The binder, a nanobody, covers a largely helical surface of a nucleoside deaminase from Paenibacillus, along with a neighbouring strand and loops. All structures and outcomes here are computed predictions, not measurements.

Target sequence: MKKYDEDFMRLAVASARDGIERLEFPFGCCIAQDRNRYVFAGNHSLKSGDPTSHAEINTIREWSQRYGAASLKETVIYTTSEPCLMCLGAINWAQIPRVVFGTSLNRCIHHGFSEANIDSAVLTASFPHPVSMEGGILEQECEQLFTLWNKKRRFVDLFSRPYTGERRHERRK

Starting binder: QVQLQESGGGLVQAGGSLRLSCAVSGIISSILVIYWYRQAPGKQRELVAIILDSGFTGYADSAKGRFTISRDNTKNTVYLQMDNLKPEDTAVYYCNAVTEDDEYWGQGTQVTVSS

Predicted complex (target, then binder):
């Protein structure tokens, strides 16, 4: 029974909102086994300088430290945006059997993020461990994260010279 | 449409406890989630705890094991019980309510933990 899916997705949303306040990318993730065993984290790639520090990666690492990596096969991963190629691979290496997400990868691309636009079904069909994917959970709330982030980013851009190295368009002029 | 008022902050010695209150009024049935955030001087605001309209609770790593969020529906009040307080818990604590269309913030309550 998927009784708590929206609750866990709201924890993922909360981690994304926390990240936006910290001027990180607007992505959040929660890994849960039940009401008593869960972790959540956001994206940390901007401040750490680690381009692989996505919310899914951070949350897998946090779960592994707290509960041990072997138990990941007993969990569900809730992420505000459809996992990218890297994160989907990490999810499968962790043997997480179920992925629940809010907004599709196309929405992420629409908001200017560079993503490999590959059908998750094609990728997962080649994976050694079965994984199910379910999107659209709290989709409107997850979509609003991009709006919040754009407001925060535009304010920063207006009042400071952007030397971030993060906007590929700006760096390649 | 929703008003929030925090109370219960103050000065406390390290190892002590405080109970913060967030009194909620207005269109309470529209609230999907209530957060507790905190902001220390010179730092960005950070999540502490979350309680959903379903009653589900969640905690940031800094709060797990020491803080408890709860709700009293007869008083329309959300609480943050803070135990084993440390100087690094010194901050202004805010409650934040989110509805489908908007979010609302309280004024904040100061918590100061002396060593």
């Amino acid at each position: 029974m998927k009784k708590y899916d929206e609750d866990f997705m709201r924890l993922a949303v909360a981690s994304a909102r926390d990240g936006i306040e910290r001027l990180e990318f607007p992505f959040g993730c929660c890994i849960a086994q039940d009401r008593n065993r869960y972790v959540f984290a956001g994206n940390h790639s901007l401040k750490s300088g680690d381009p692989t520090s996505h919310a899914e990666i951070n949350t897998i690492r946090e779960w592994s430290q707290r509960y041990g990596a072997a138990s990941l096969k007993e969990t569900v991963i809730y992420t505000t945006s459809e996992p990218c190629l890297m994160c989907l691979g990490a999810i499968n290496w962790a043997q997480i059997p179920r992925v629940v997400f809010g907004t599709s990868l196309n929405r992420c691309i629409h908001h200017g993020f560079s993503e490999a636009n590959i059908d998750s079904a094609v990728l997962t069909a080649s994976f050694p461990h079965p994984v199910s994917m379910e999107g659209g959970i709290l989709e409107q709330e997850c979509e609003q994260l991009f709006t919040l982030w754009n407001k925060k980013r535009r304010f920063v851009d207006l009042f400071s010279r952007p030397y971030t190295g993060e906007r590929r368009h700006e760096r390649r002029k | 449409q929703v008003q929030l008022q925090e109370s219960g902050g103050g000065l406390v010695q390290a190892g002590g406890s405080l109970r913060l209150s967030c009194a909620v009024s207005g269109i309470i049935s529209s609230i999907l989630v209530i957060y507790w955030y905190r902001q220390a001087p010179g730092k960005q605001r950070e999540l502490v705890a979350i309680i959903l309209d379903s009653g589900f609770t969640g905690y940031a790593d800094s709060a797990k094991g020491r803080f408890t969020i709860s709700r009293d529906n007869t008083k329309n009040t959300v609480y943050l019980q803070m135990d084993n307080l440390k100087p690094e818990d010194t901050a202004v604590y805010y409650c934040n309510a989110v509805t489908e269309d908007d979010e609302y913030w309280g004024q904040g309550t100061q918590v100061t933990v002396s060593s």

Numbering runs sequentially along each chain, without an antibody scheme. Every swap is in the binder, and each design is compared with the reference, the best so far, initially the starting binder.

## Design 1: position 50

The first swap is I to L at position 50, in CDR2, where isoleucine rests against target L11. Basically, it pushes predicted binding upward, and this design becomes the reference.

Leucine keeps the same partner, so the contacts do not explain the gain. Moving the side chain's branch outward may improve the hydrophobic fit.

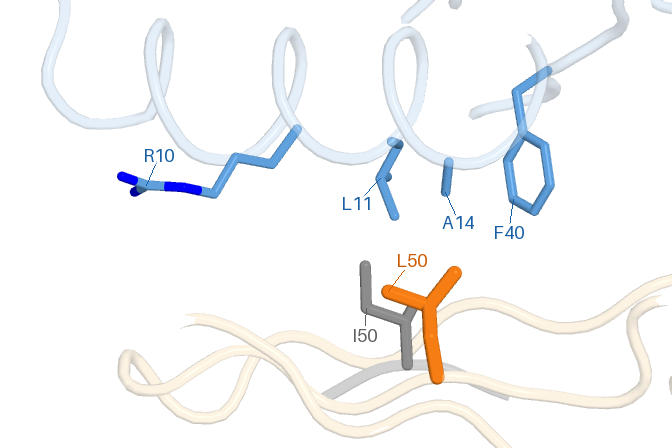
I to L at position 50 near target L11, A14 and F40, with the old side chain gray, the new one orange and target residues blue. These views use one predicted model apiece and draw its polar contacts as dashes; the discussion ignores those that don't recur across predictions.

## Design 2: positions 35 and 103

The swaps are Y to N at position 35 (CDR1) and E to W at position 103 (CDR3). Tyrosine lies against target A14 and R17, and glutamate forms a salt bridge with that arginine. The pair yields a binder predicted to grip less firmly than the reference.

Asparagine makes no lasting contact, while tryptophan reaches target I20, L148 and K152. Binder E46 also loses its salt bridge to target R22. The new packing apparently cannot repay these losses.

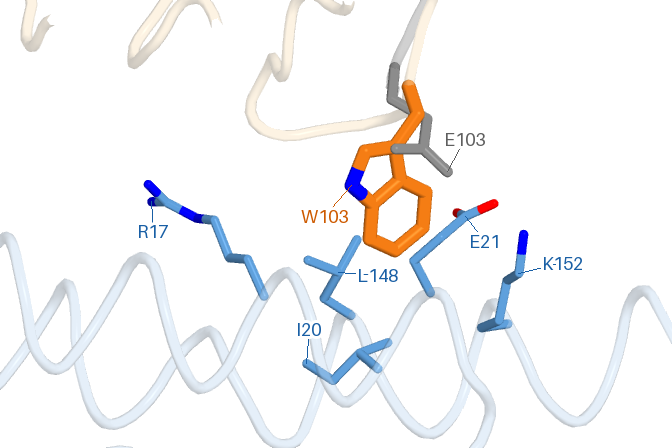
E to W at position 103 near target R17, I20, L148 and K152, with the old binder overlaid on the new pose.

## Design 3: position 58

Next is G to K at position 58, in CDR2, where glycine grazes target L11, Y38 and F40. Applied to the reference, it strongly disfavors predicted binding.

Lysine meets target F40, but binder L50 loses target L11. A long, charged side chain probably crowds this hydrophobic patch.

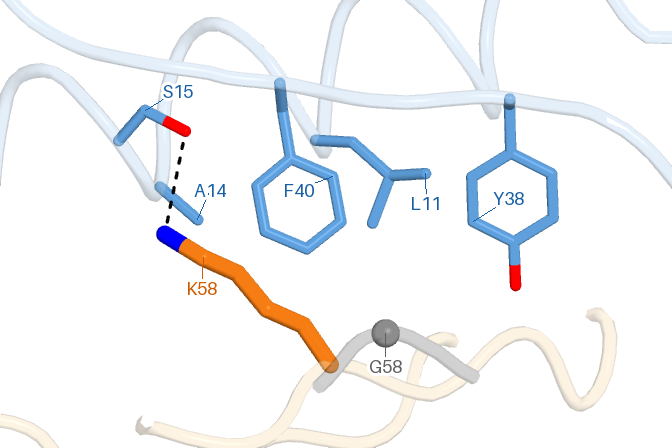
G to K at position 58 near target L11, Y38 and F40.

## Design 4: positions 54, 58 and 59

CDR2 takes S to K at position 54, G to L at position 58 and Y to W at position 59. Serine hydrogen-bonds to target D7, glycine skims the hydrophobic patch, and tyrosine brushes target F40. Together, the swaps severely impair modelled binding.

No reliable pose emerges. All three add bulk, so crowding is plausible, but none can be singled out.

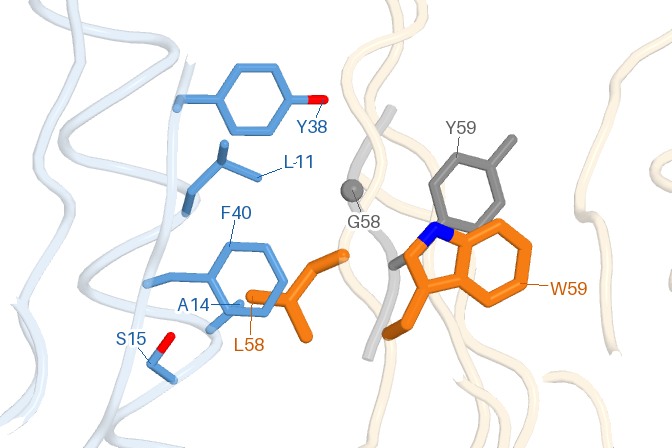
G to L at position 58 and Y to W at position 59 near target L11, Y38 and F40.

## Design 5: positions 35, 100 and 103

This design combines Y to K at position 35, E to V at position 100 and E to D at position 103. The old residues respectively lie on target A14 and R17, graze Q144, and pair with R17. The variant is predicted to be a much weaker binder than the reference.

Lysine and valine make only glancing contacts. Aspartate keeps the salt bridge but sits near the target's negative E21. As in design 2, binder E46 and L47 lose contacts with target R22 and D18, hinting that the tyrosine steadies the pose.

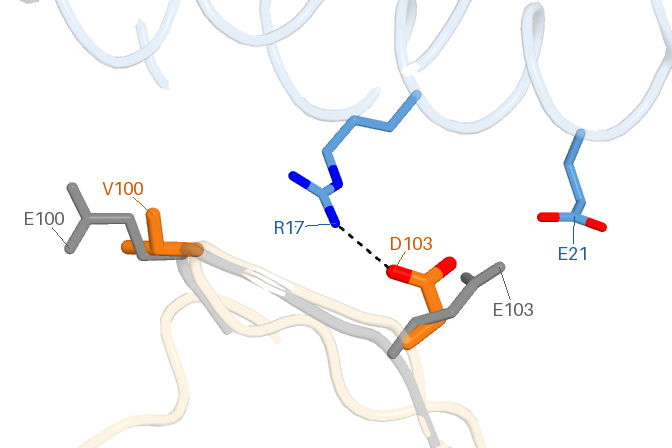
E to D at position 103 and E to V at position 100 near target R17 and E21, with the old binder overlaid on the new pose.

## Design 6: positions 57 and 58

The swaps are T to F at position 57 and G to D at position 58. Threonine makes a backbone hydrogen bond to target Y38, which glycine also brushes. Basically, the pair pushes predicted binding far downward.

Phenylalanine loses that bond, and aspartate presses against target F40. Stripping water from a charge beside an aromatic ring is probably costly, though either swap could be responsible.

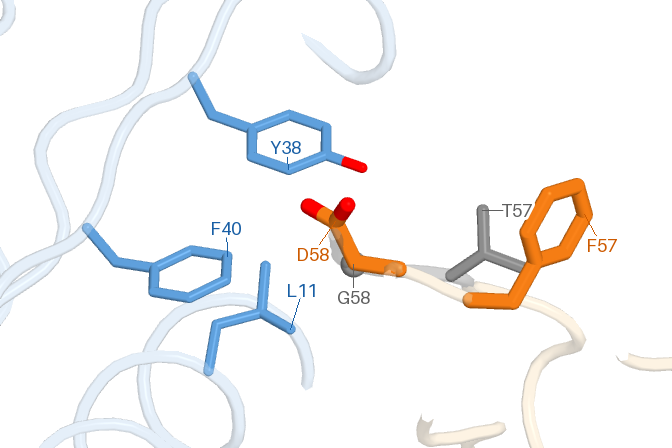
G to D at position 58 and T to F at position 57 near target L11, Y38 and F40.

## Design 7: position 52

Here the swap is L to N at position 52, where CDR2 leans on target D7 and R10. It yields a binder expected to grip far less firmly than the reference.

Asparagine hydrogen-bonds to target D7, but binder S54 loses its own bond there, and leucine's packing disappears. Charged residues have carbon stems, which a hydrophobic partner likely covers better.

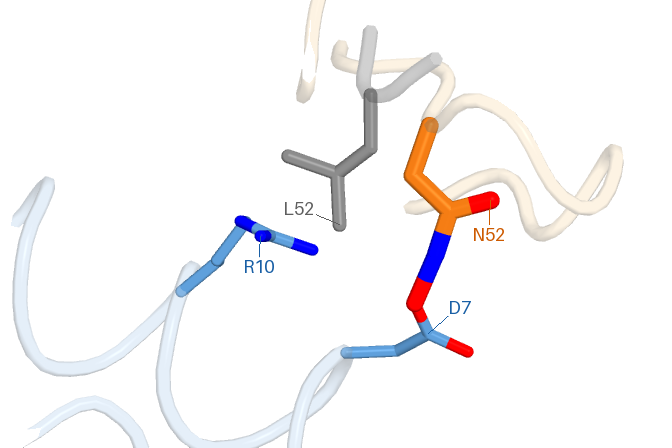
L to N at position 52 near target D7 and R10.

## Design 8: positions 58 and 100

This design pairs G to A at position 58 with E to K at position 100. Glycine only skims target L11, Y38 and F40, and glutamate only skims Q144. Applied to the reference, the pair favors predicted binding, and both swaps carry forward.

Alanine nestles against all three patch residues, and binder F56 gains contact with target Y38. Lysine has no stable partner. A methyl group filling a small gap is the likeliest explanation, although the charge reversal may contribute.

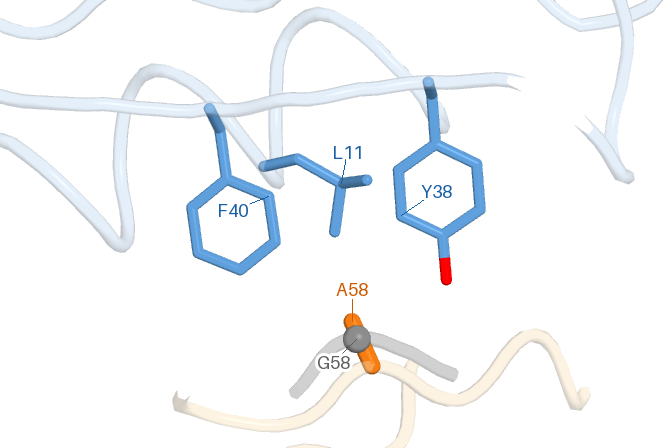
G to A at position 58 near target L11, Y38 and F40.

## Design 9: positions 32, 54 and 102

The swaps are L to Y at position 32, S to F at position 54 and D to Y at position 102. Leucine, in CDR1, grazes target R10 and E141, serine bonds to target D7, and aspartate has no regular partner. Introduced together, they sharply impair modelled binding.

The pose is too uncertain to read. Design 4 also replaces this serine, making its lost hydrogen bond a suspect, though never tested alone.

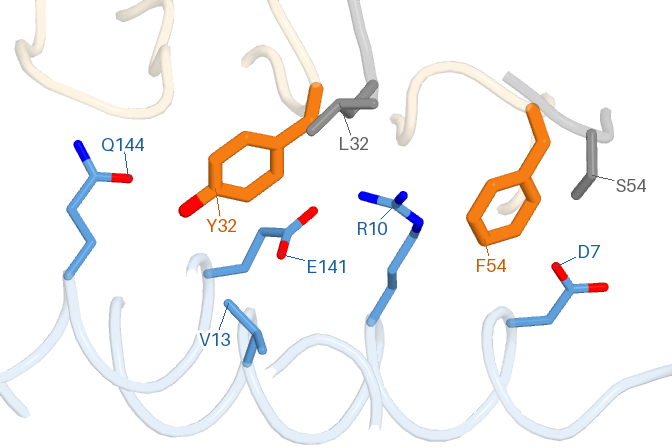
L to Y at position 32 and S to F at position 54 near target D7, R10 and E141.

## Design 10: positions 32, 101 and 103

Next come L to K at position 32, D to I at position 101 and E to D at position 103. Leucine brushes target R10 and E141, aspartate lacks a steady contact, and glutamate pairs with target R17. This variant is a stronger predicted binder and becomes the reference.

Lysine lies along target R10, isoleucine makes a backbone hydrogen bond to Q144, and the new aspartate retains R17. Binder K100 now reaches target Q140 and E141. CDR3 seems better seated, but no single swap can take the credit.

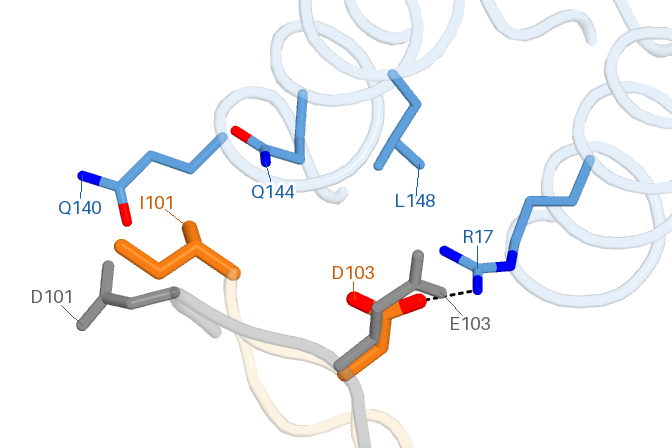
E to D at position 103 and D to I at position 101 near target R17, Q140 and Q144.

## Design 11: positions 32 and 101

The swaps are K to W at position 32, which contacts target R10, and I to Y at position 101, which bonds to target Q144. Basically, they push predicted binding downward.

Tryptophan covers target R10 and E141, but tyrosine loses the bond and binder K100 stops packing against E141. The rings may unsettle CDR3.

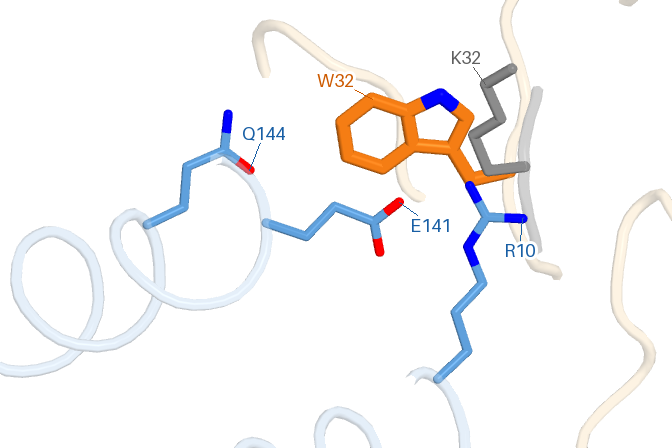
K to W at position 32 near target R10, E141 and Q144.

## Design 12: position 57

The swap is T to V at position 57, home of the backbone hydrogen bond to target Y38. It yields a binder predicted to grip about as firmly as the reference, which stays unchanged.

Valine, similar in shape, merely brushes target Y38. Neither that bond nor threonine's hydroxyl appears essential.

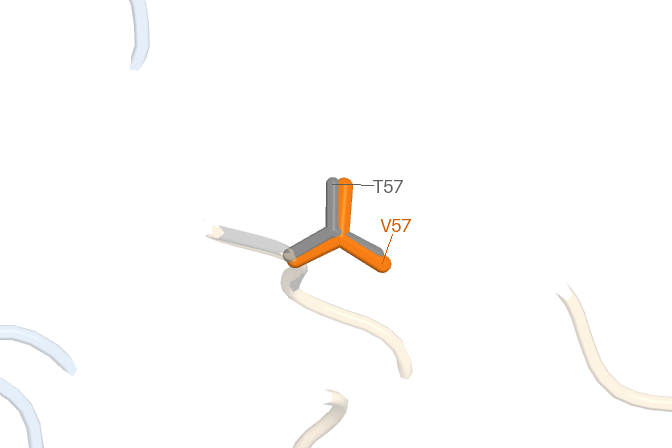
T to V at position 57, with no target residue close enough to draw.

## Design 13: position 58

Now comes A to F at position 58, where alanine tucks against target L11, Y38 and F40. Applied to the reference, it heavily disfavors predicted binding.

The ring finds no stable contact, and binder L50 and F56 both lose target L11. Size seems decisive: every design with something larger than alanine here fares far worse, charged or not.

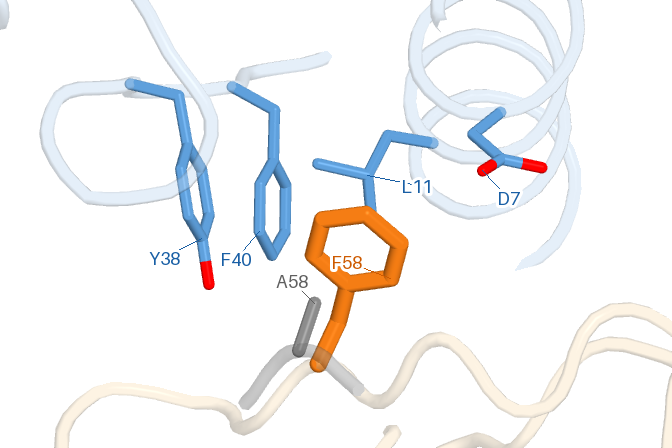
A to F at position 58 near target L11, Y38 and F40.

## Design 14: positions 96 and 100

CDR3 takes N to W at position 96 and K to H at position 100. Asparagine hydrogen-bonds to target R17, while lysine bonds to Q140 and lies against it and E141. The combination greatly impairs modelled binding.

Tryptophan packs against target R17 and histidine against Q140, but both hydrogen bonds vanish. Binder Y35 also loses target R17, perhaps displaced by the tryptophan.

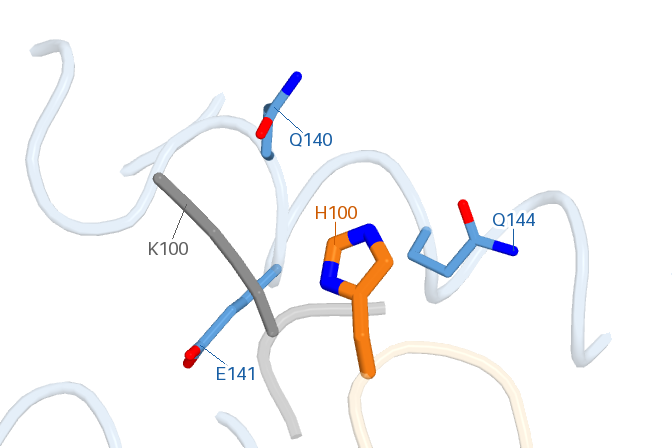
K to H at position 100 near target Q140, E141 and Q144.

## Design 15: positions 50, 56 and 100

The swaps are L to H at position 50, F to Q at position 56 and K to H at position 100. Leucine touches target L11, phenylalanine spans D7, F8, L11, R35 and Y38, and lysine meets Q140 and E141. This variant is a far weaker predicted binder than the reference.

No dependable pose results. Making two hydrophobic contacts polar probably undermines the interface, though the third swap may add to the loss.

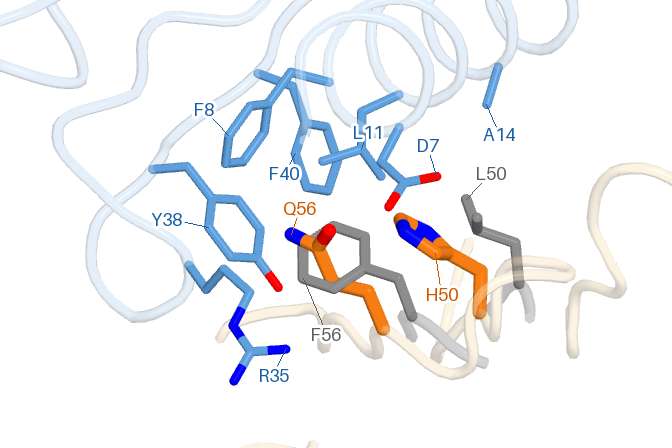
F to Q at position 56 and L to H at position 50 near target F8, L11, Y38 and F40.

## What the target wants

Design 10 is the best overall, with a confidently modelled interface and far better predicted binding than the start. It carries K32, L50, A58, K100, I101 and D103.

Final binder: QVQLQESGGGLVQAGGSLRLSCAVSGIISSIKVIYWYRQAPGKQRELVALILDSGFTAYADSAKGRFTISRDNTKNTVYLQMDNLKPEDTAVYYCNAVTKIDDYWGQGTQVTVSS

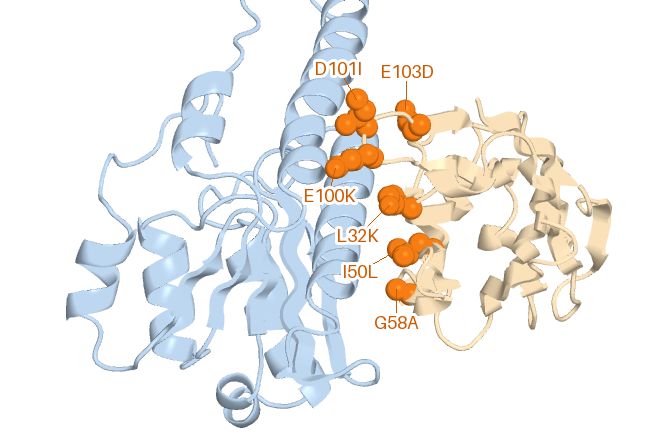
The final complex, with the target pale blue, the binder pale orange and side chains that differ from the start as orange spheres.

The predictions favor hydrophobic CDR2 side chains: binder L50 and F56 on target L11, L52 across target D7 and R10, and a small A58 against target L11, Y38 and F40.

Around these, they favor keeping binder S54 for target D7, and Y35, N96 and an acid at position 103 for target R17. Binder K32, K100 and I101 meet target R10, Q140 and Q144 respectively, while framework R45, E46 and L47 hold target E21, R22 and D18. Position 57 tolerates valine.

The predictions argue against bulk or charge at position 58, polar replacements for the hydrophobic CDR2 contacts, and large rings at the expense of existing hydrogen bonds or salt bridges, although that last lesson rests on combined swaps.